The target was a BON domain-containing protein from Actinomycetes.

Target sequence: MKTTTTHEHDLQHQVEEALEWAPEIDSALVGVSVIGSTVTLSGQVSSPWQKRLAARTAMRIKGVTSLANDLVVHHLDDPRTDTDVAMAASALIAWNNDVPDQSVKVTVDDHVVTLTGEVLWDYQRQAAHRAVEHLDGVRDVRNRISLTPRPQADAVETEAAVRRAIVRDASVDASHVHVKVHGSRITLTGHVASWSEKRSAAKAAWSSPHVDHVENRITVSAR

Starting minibinder sequence: MTKEEKEFVKEFKEFLKENEEKGRISSKAVDAFIKLIESFEKSGSPETFSLLLQLFDILQRKLQ

Co-folded model of the target and the binder:
């Protein structure tokens, strides 16, 4: 005998409704289940972009604090070869002005695109990822691009700079966010009211010229 | 290749060259797109043509 709370039922309905309004997603193929404030998405979508879109749509619903994204990107009847997908992906990356020339290598195996190489900034490797995730014939994108090592910087000064960047973002209530720097690694802890704020805090941390890793341990407190 | 496919390839190549001349697409990016076009010209593969259609649509939307 299964018992679902009114809270969980309401949250499930809100997520389902939000997915129905997202035109890129065939919501009939997406299952939604809720336990507490955790949403699980299951079923299938046509691309990695659609998988990310479904997750973002669900996470924006008030009361959702975590998400399990079990959506499968289906590849049935895709006749494209890995070689052609690799050529297309390489062309899109070469065209992207945010990705430095010759910094990213593309390999494709069983329609999974793997990106490798080195760039200076996190936005550059994210740009490479976004350039190929909408490409037909792509089942998944594995982003293994690394950041070029940077000269050592004063941890206290870096912490202060990152905190100032977070505070400058008017969309983030930084009063409960803590920044810790060890070497070139930043750890964010504390809590914010929304997933959007958690992402904005991490974006601010990644903008530091002395960072090659951000560990985002900020929790989202449902309101 | 069909007449329609030949016309598309010509149009895509002209689009790439025009935008390279205007500085909207780098020569390296043009070379990468040309490699896929040449793969299609050699093979006649419908799958390769499908990718070219998608790429051209992407480029046109962003460059107008």
């Amino acid at each position: 005998m299964k018992t679902t709370t009114t809270h969980e039922h309401d949250l499930q309905h809100q997520v389902e409704e939000a997915l129905e309004w997202a035109p890129e997603i065939d919501s009939a193929l997406v299952g939604v289940s809720v336990i507490g404030s955790t949403v699980t998405l299951s079923g299938q979508v046509s691309s990695p972009w659609q998988k990310r879109l479904a997750a973002r749509t669900a996470m924006r619903i008030k009361g959702v604090t975590s998400l399990a994204n079990d959506l499968v990107v289906h590849h049935l009847d895709d006749p494209r070869t890995d070689t052609d997908v690799a050529m297309a992906a390489s062309a899109l990356i070469a065209w992207n002005n945010d990705v430095p020339d010759q910094s990213v290598k593309v390999t494709v195996d069983d329609h999974v695109v793997t990106l490798t190489g080195e760039v200076l900034w996190d936005y550059q490797r994210q740009a490479a990822h976004r350039a190929v995730e909408h490409l037909d014939g792509v089942r998944d994108v594995r982003n293994r691009i690394s950041l070029t090592p940077r000269p050592q910087a004063d941890a206290v000064e870096t912490e202060a700079a990152v905190r100032r960047a977070i505070v400058r973002d008017a969309s983030v209530d930084a009063s409960h966010v803590h920044v810790k720097v060890h070497g070139s690694r930043i750890t964010l802890t504390g809590h914010v009211a929304s997933w959007s704020e958690k992402r904005s805090a991490a974006k601010a941390a990644w903008s530091s010229p002395h960072v090659d890793h951000v560990e985002n341990r900020i929790t989202v407190s449902a309101r | 290749m069909t007449k329609e496919e030949k016309e598309f390839v010509k149009e895509f190549k002209e689009f790439l060259k025009e935008n390279e001349e205007k500085g909207r697409i780098s020569s390296k990016a043009v070379d990468a797109f040309i490699k896929l076009i040449e793969s299609f010209e050699k093979s006649g593969s419908p799958e390769t043509f499908s990718l070219l259609l998608q790429l051209f649509d992407i480029l046109q939307r962003k460059l107008q």

All structures and effects on binding were computed with a model, and none was measured experimentally.

Replacing binder Lys28 with Arg, in helix 2, was predicted to improve binding. The lysine had only grazed target Asp101 and Gln102, whereas the arginine lay against both loop residues and formed a salt bridge with Asp101. Both side chains are positive, so the benefit probably came from the reach and breadth of the guanidinium group. This mutant became the parent.

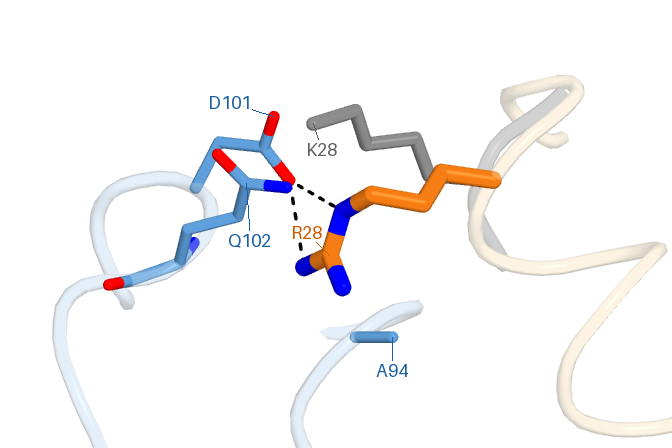
Binder Lys28 to Arg near target Ala94, Asp101 and Gln102, with the old side chain in gray, the new one in orange and target residues in blue. In every panel, a dashed line is a polar contact in that particular model; some don't hold up in repeat predictions, and the text doesn't count them.

In helix 3, Gln54 to Ile gave a large predicted loss. The glutamine had hydrogen-bonded to the backbone of target His134 and Asp136 while resting against Leu135 and Asp136. The mutant could not be placed reliably, but an isoleucine side chain cannot form those hydrogen bonds, which may explain the result.

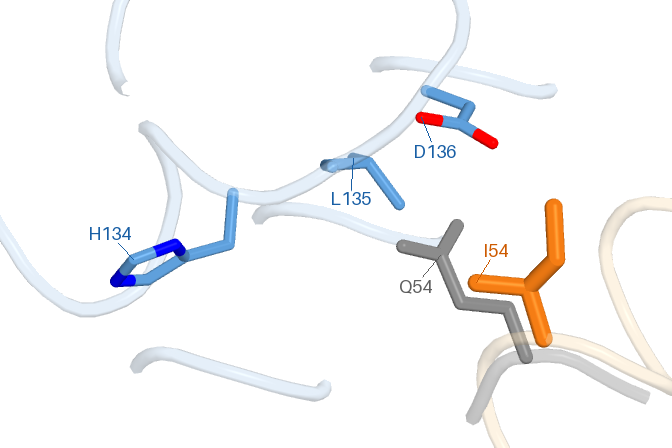
Binder Gln54 to Ile beside target His134, Leu135 and Asp136.

Phe33 to Gln, in helix 2, was predicted to impair binding severely. The phenyl ring had contacted target Ala91 and Trp95, and glutamine kept only the Ala91 contact. A flexible polar side chain appeared to be a poor substitute for an aromatic ring beside the indole.

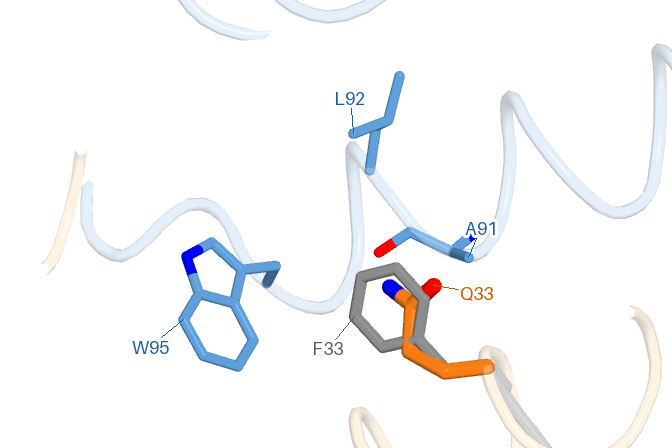
Binder Phe33 to Gln with target Ala91, Leu92 and Trp95.

The loop replacement Arg24 to Lys left predicted binding essentially unchanged. Either residue only brushed target Trp95, consistent with a peripheral position that accepted both positive side chains. The parent kept Arg24.

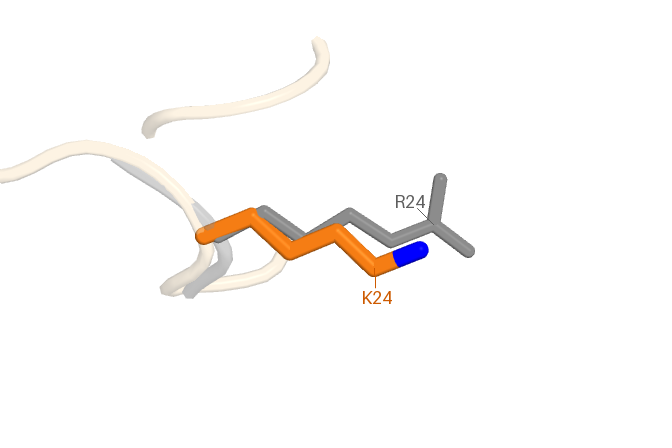
Binder Arg24 to Lys, with no target residue near enough to be drawn.

Changing Phe33 to Leu was predicted to diminish binding sharply. Like glutamine, leucine reached target Ala91 but not Trp95. Since a polar and an aliphatic residue lost the same contact, hydrophobicity alone seemed insufficient, and the size or flat face of the ring probably mattered.

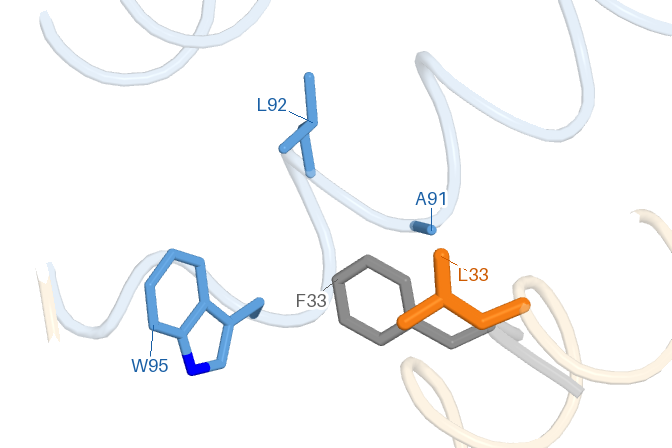
Binder Phe33 to Leu with target Ala91, Leu92 and Trp95.

Leu59 to Phe, in helix 3, was predicted to be neutral. Both side chains rested against target Trp95, and the ring found no additional partner. In contrast to position 33, leucine apparently sufficed here, and it was retained.

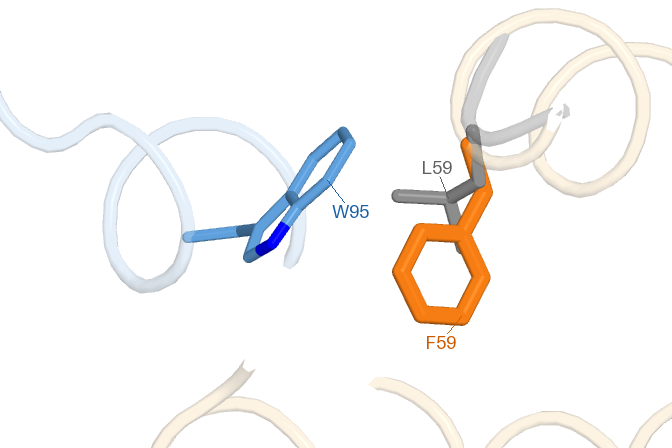
Binder Leu59 to Phe next to target Trp95.

For Leu55 to Trp, one turn earlier in that helix, the result was a large predicted loss. The leucine had fitted against Ala88 and Leu92 on a target helix. No dependable binding arrangement emerged for the mutant, possibly because the bulky indole could not be accommodated against this nonpolar patch.

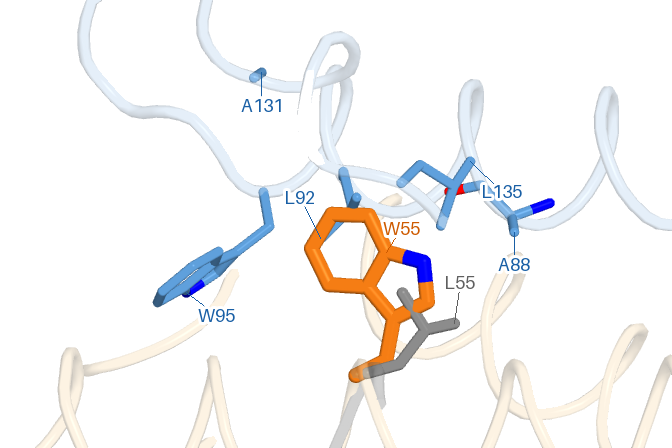
Binder Leu55 to Trp, overlaid on the parent's pose, with target Ala88, Leu92, Trp95, Ala131 and Leu135.

Ala29 to Gly, in helix 2, was predicted to impair binding strongly. The alanine had nestled against target Ala94 and Trp95, while the mutant's placement was too uncertain to assign contacts. Glycine removes a methyl group and tends to destabilize helices, and either effect could have contributed.

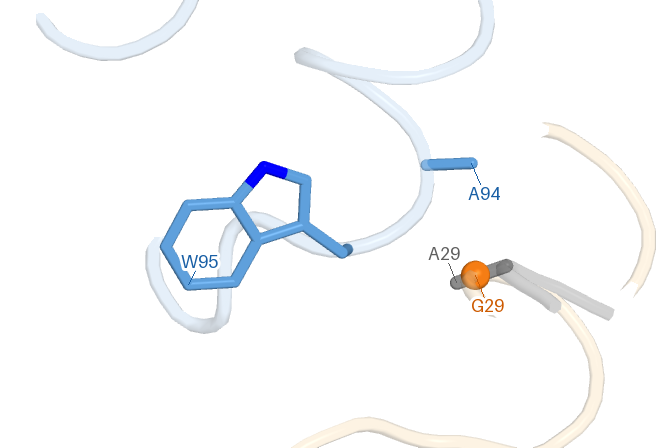
Binder Ala29 to Gly beside target Ala94 and Trp95.

Replacing Glu47 with Gln, near the start of helix 3, made no appreciable difference to predicted binding. Both residues contacted target Pro79 and Arg80, suggesting that the negative charge contributed little. Elsewhere, binder Leu51 gained contact with target Val85, and binder Ser50 lost its hydrogen bond to Arg80. The replacement was not carried forward.

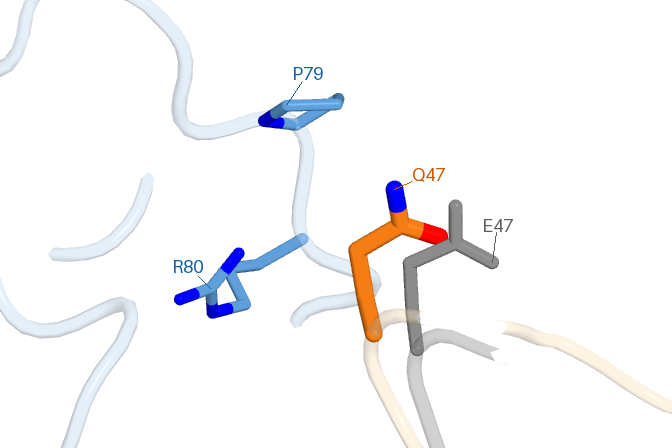
Binder Glu47 to Gln near target Pro79 and Arg80.

With Leu36 to Asn, in helix 2, predicted binding stayed about level. The leucine had touched target Asp84, Met87 and Ala88. Asparagine remained against Met87 and hydrogen-bonded to the backbone of Met87 and Ala88, perhaps compensating for the reduced nonpolar contact. Binder Phe33 also gained contact with target Leu92, while binder Ser39 lost its hydrogen bond to Asp84. The parent kept Leu36.

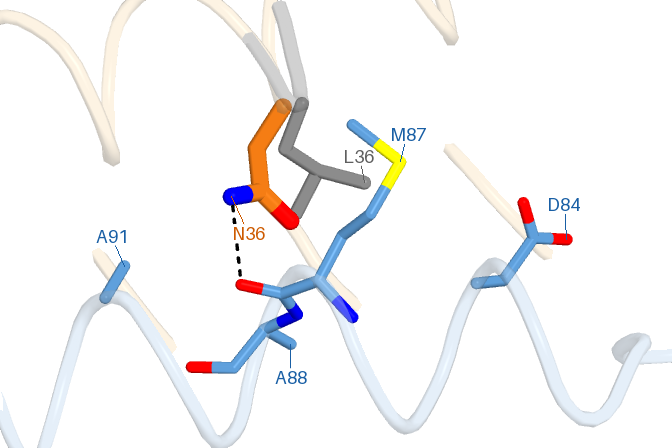
Binder Leu36 to Asn with target Asp84, Met87, Ala88 and Ala91.

Leu51 to Phe, in helix 3, was predicted to diminish binding greatly. The leucine had sat between two target segments, touching Arg80 and Asp84 in one and Leu135 and Asp136 in the other. The modelled mutant complex was unreliable, but a larger, rigid ring may have fitted poorly in that space.

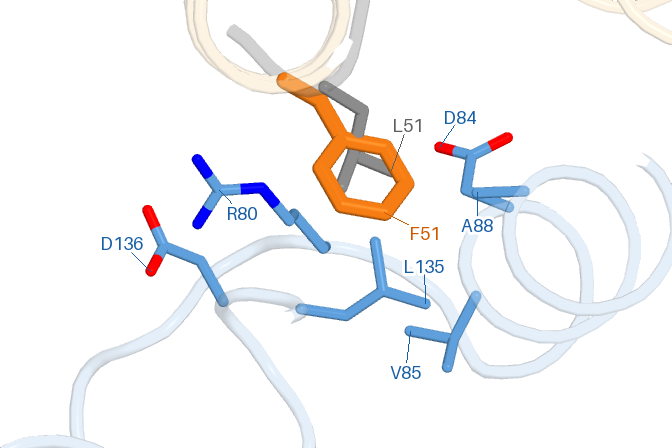
Binder Leu51 to Phe among target Arg80, Asp84, Val85, Ala88, Leu135 and Asp136.

In helix 2, Ser39 to Arg was predicted to boost binding. The serine had hydrogen-bonded to target Asp84 and touched Met87. Arginine formed a salt bridge with Asp84 and lay along Thr83, Asp84 and Met87, so charge pairing and a longer contact surface probably both helped. The mutant, carrying Arg28 and Arg39, became the parent.

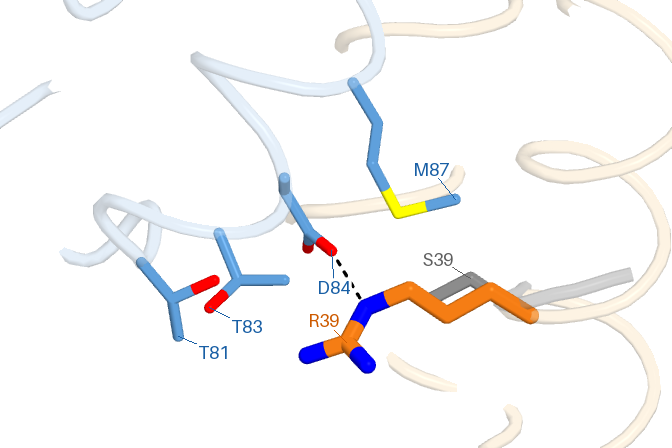
Binder Ser39 to Arg with target Thr81, Thr83, Asp84 and Met87.

On this parent, Leu36 to Ala produced a large predicted loss. Leucine had covered target Met87 and Ala88, but alanine scarcely reached Met87. Binder Thr48 also lost its close packing against target Asp84, although binder Arg39 gained a hydrogen bond to target Thr81. Given that asparagine had been tolerated in the previous parent, position 36 seemed to need sufficient reach more than strict hydrophobicity.

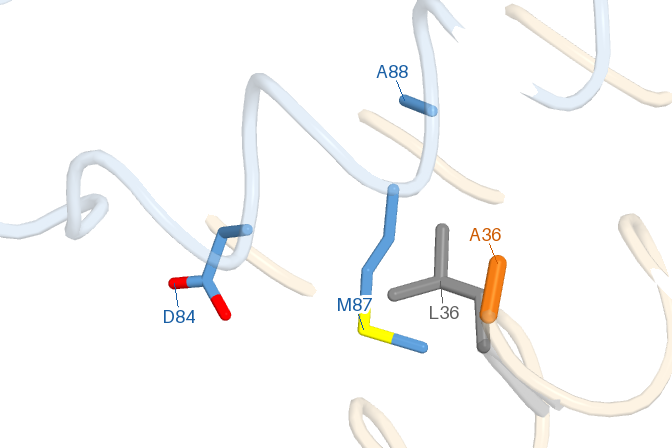
Binder Leu36 to Ala beside target Asp84, Met87 and Ala88.

Thr48 to Ala, in helix 3, was predicted to impair binding substantially. Threonine had both pressed against target Asp84 and hydrogen-bonded to it, whereas alanine, lacking a hydroxyl, made only marginal contact. Binder Arg39 lost its packing against Asp84 as well, suggesting that the threonine helped organize the interactions around this carboxylate.

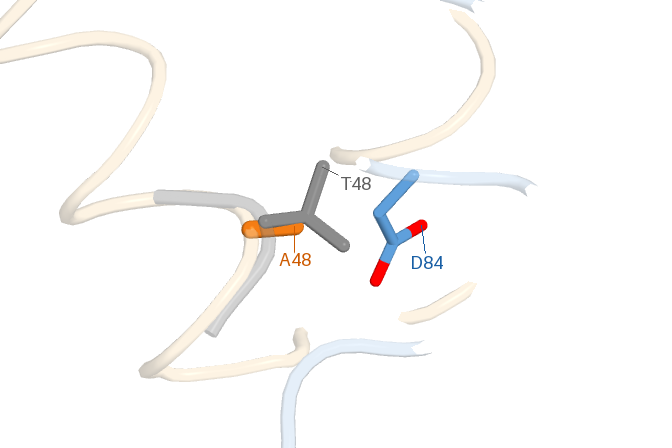
Binder Thr48 to Ala near target Asp84, with the parent overlaid on the mutant's pose.

Exchanging Glu47 for Phe yielded a predicted gain. The glutamate had contacted target Pro79 and Arg80, while the ring instead settled against Thr81, Asp84, Val85, Asp136 and Gly137. Target Arg80 lost its hydrogen bond with binder Ser50 and its contact with binder Leu51. Because glutamine had been neutral here, the gain more likely reflected the ring bridging a target helix and loop than the removal of charge. This mutant became the parent.

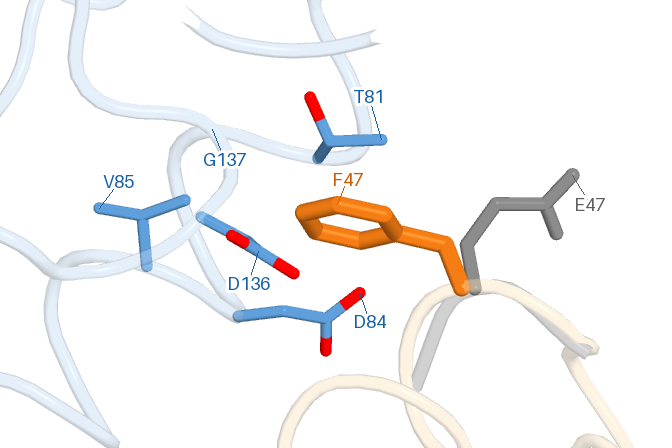
Binder Glu47 to Phe with target Thr81, Asp84, Val85, Asp136 and Gly137, the earlier binder being overlaid on the mutant's pose.

Leu36 to Ala, repeated in the Phe47 parent, was again predicted to diminish binding sharply. Contact with target Met87 and Ala88 shrank to a faint touch on Met87. Binder Arg39 no longer lay against target Asp84, and binder Phe47 lost Thr81 and Asp84 while picking up target Pro79. New hydrogen bonds, from binder Arg39 to target Thr81 and from binder Ser50 to target Arg80, apparently did not make up for the shortened side chain.

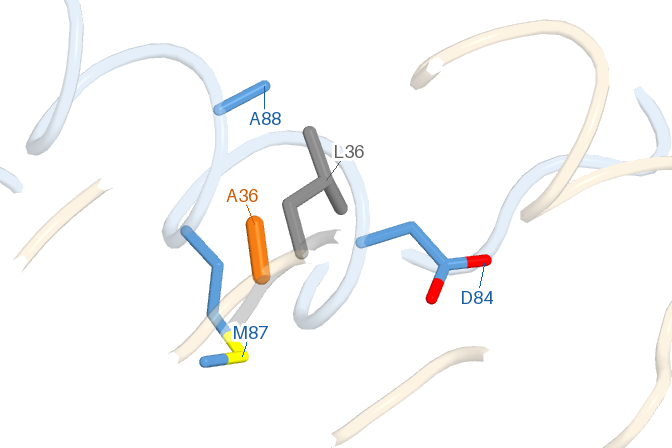
Binder Leu36 to Ala with target Asp84, Met87 and Ala88.

The best design combined Lys28 to Arg, Ser39 to Arg and Glu47 to Phe. It showed a large predicted gain over the starting minibinder, and its interface was modelled with confidence.

Final sequence: MTKEEKEFVKEFKEFLKENEEKGRISSRAVDAFIKLIERFEKSGSPFTFSLLLQLFDILQRKLQ

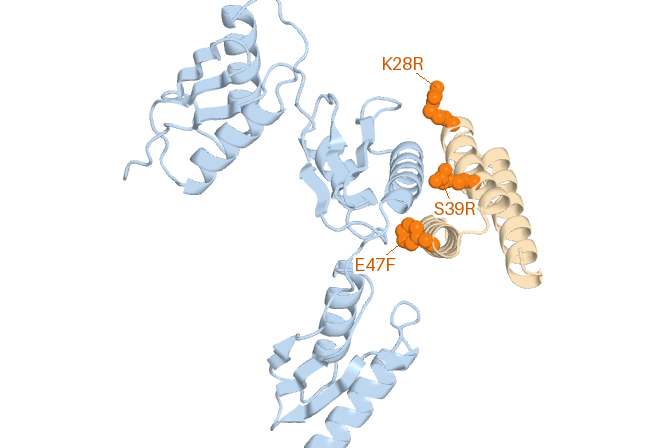
The whole final complex, with the target in pale blue, the binder in pale orange and the side chains that differ from the start as orange spheres.

Overall, the predictions favored a closely fitted nonpolar core, presented by binder helices 2 and 3 to the target helix running through Met87, Ala88, Ala91, Leu92 and Trp95. Among the residues compared, this meant alanine at binder position 29, an aromatic ring at 33 to reach Trp95, and leucine at 55. Position 36 needed enough length to engage the target, as leucine or asparagine did. Leucine at 51 and phenylalanine at 47 linked that helix to the target loop around Asp136.

Around the core, the predictions favored arginines at binder positions 28 and 39 to pair with target Asp101 and Asp84, threonine at 48 to hydrogen-bond to Asp84, and glutamine at 54 to bond to the backbone of target His134 and Asp136. Lysine at binder position 24 and phenylalanine at 59 were tolerated without benefit. The replacements to avoid, as modelled, were those that added aromatic bulk at 51 or 55, removed the ring at 33, trimmed position 29 to glycine or 36 to alanine, or eliminated the hydrogen-bonding groups at 48 and 54.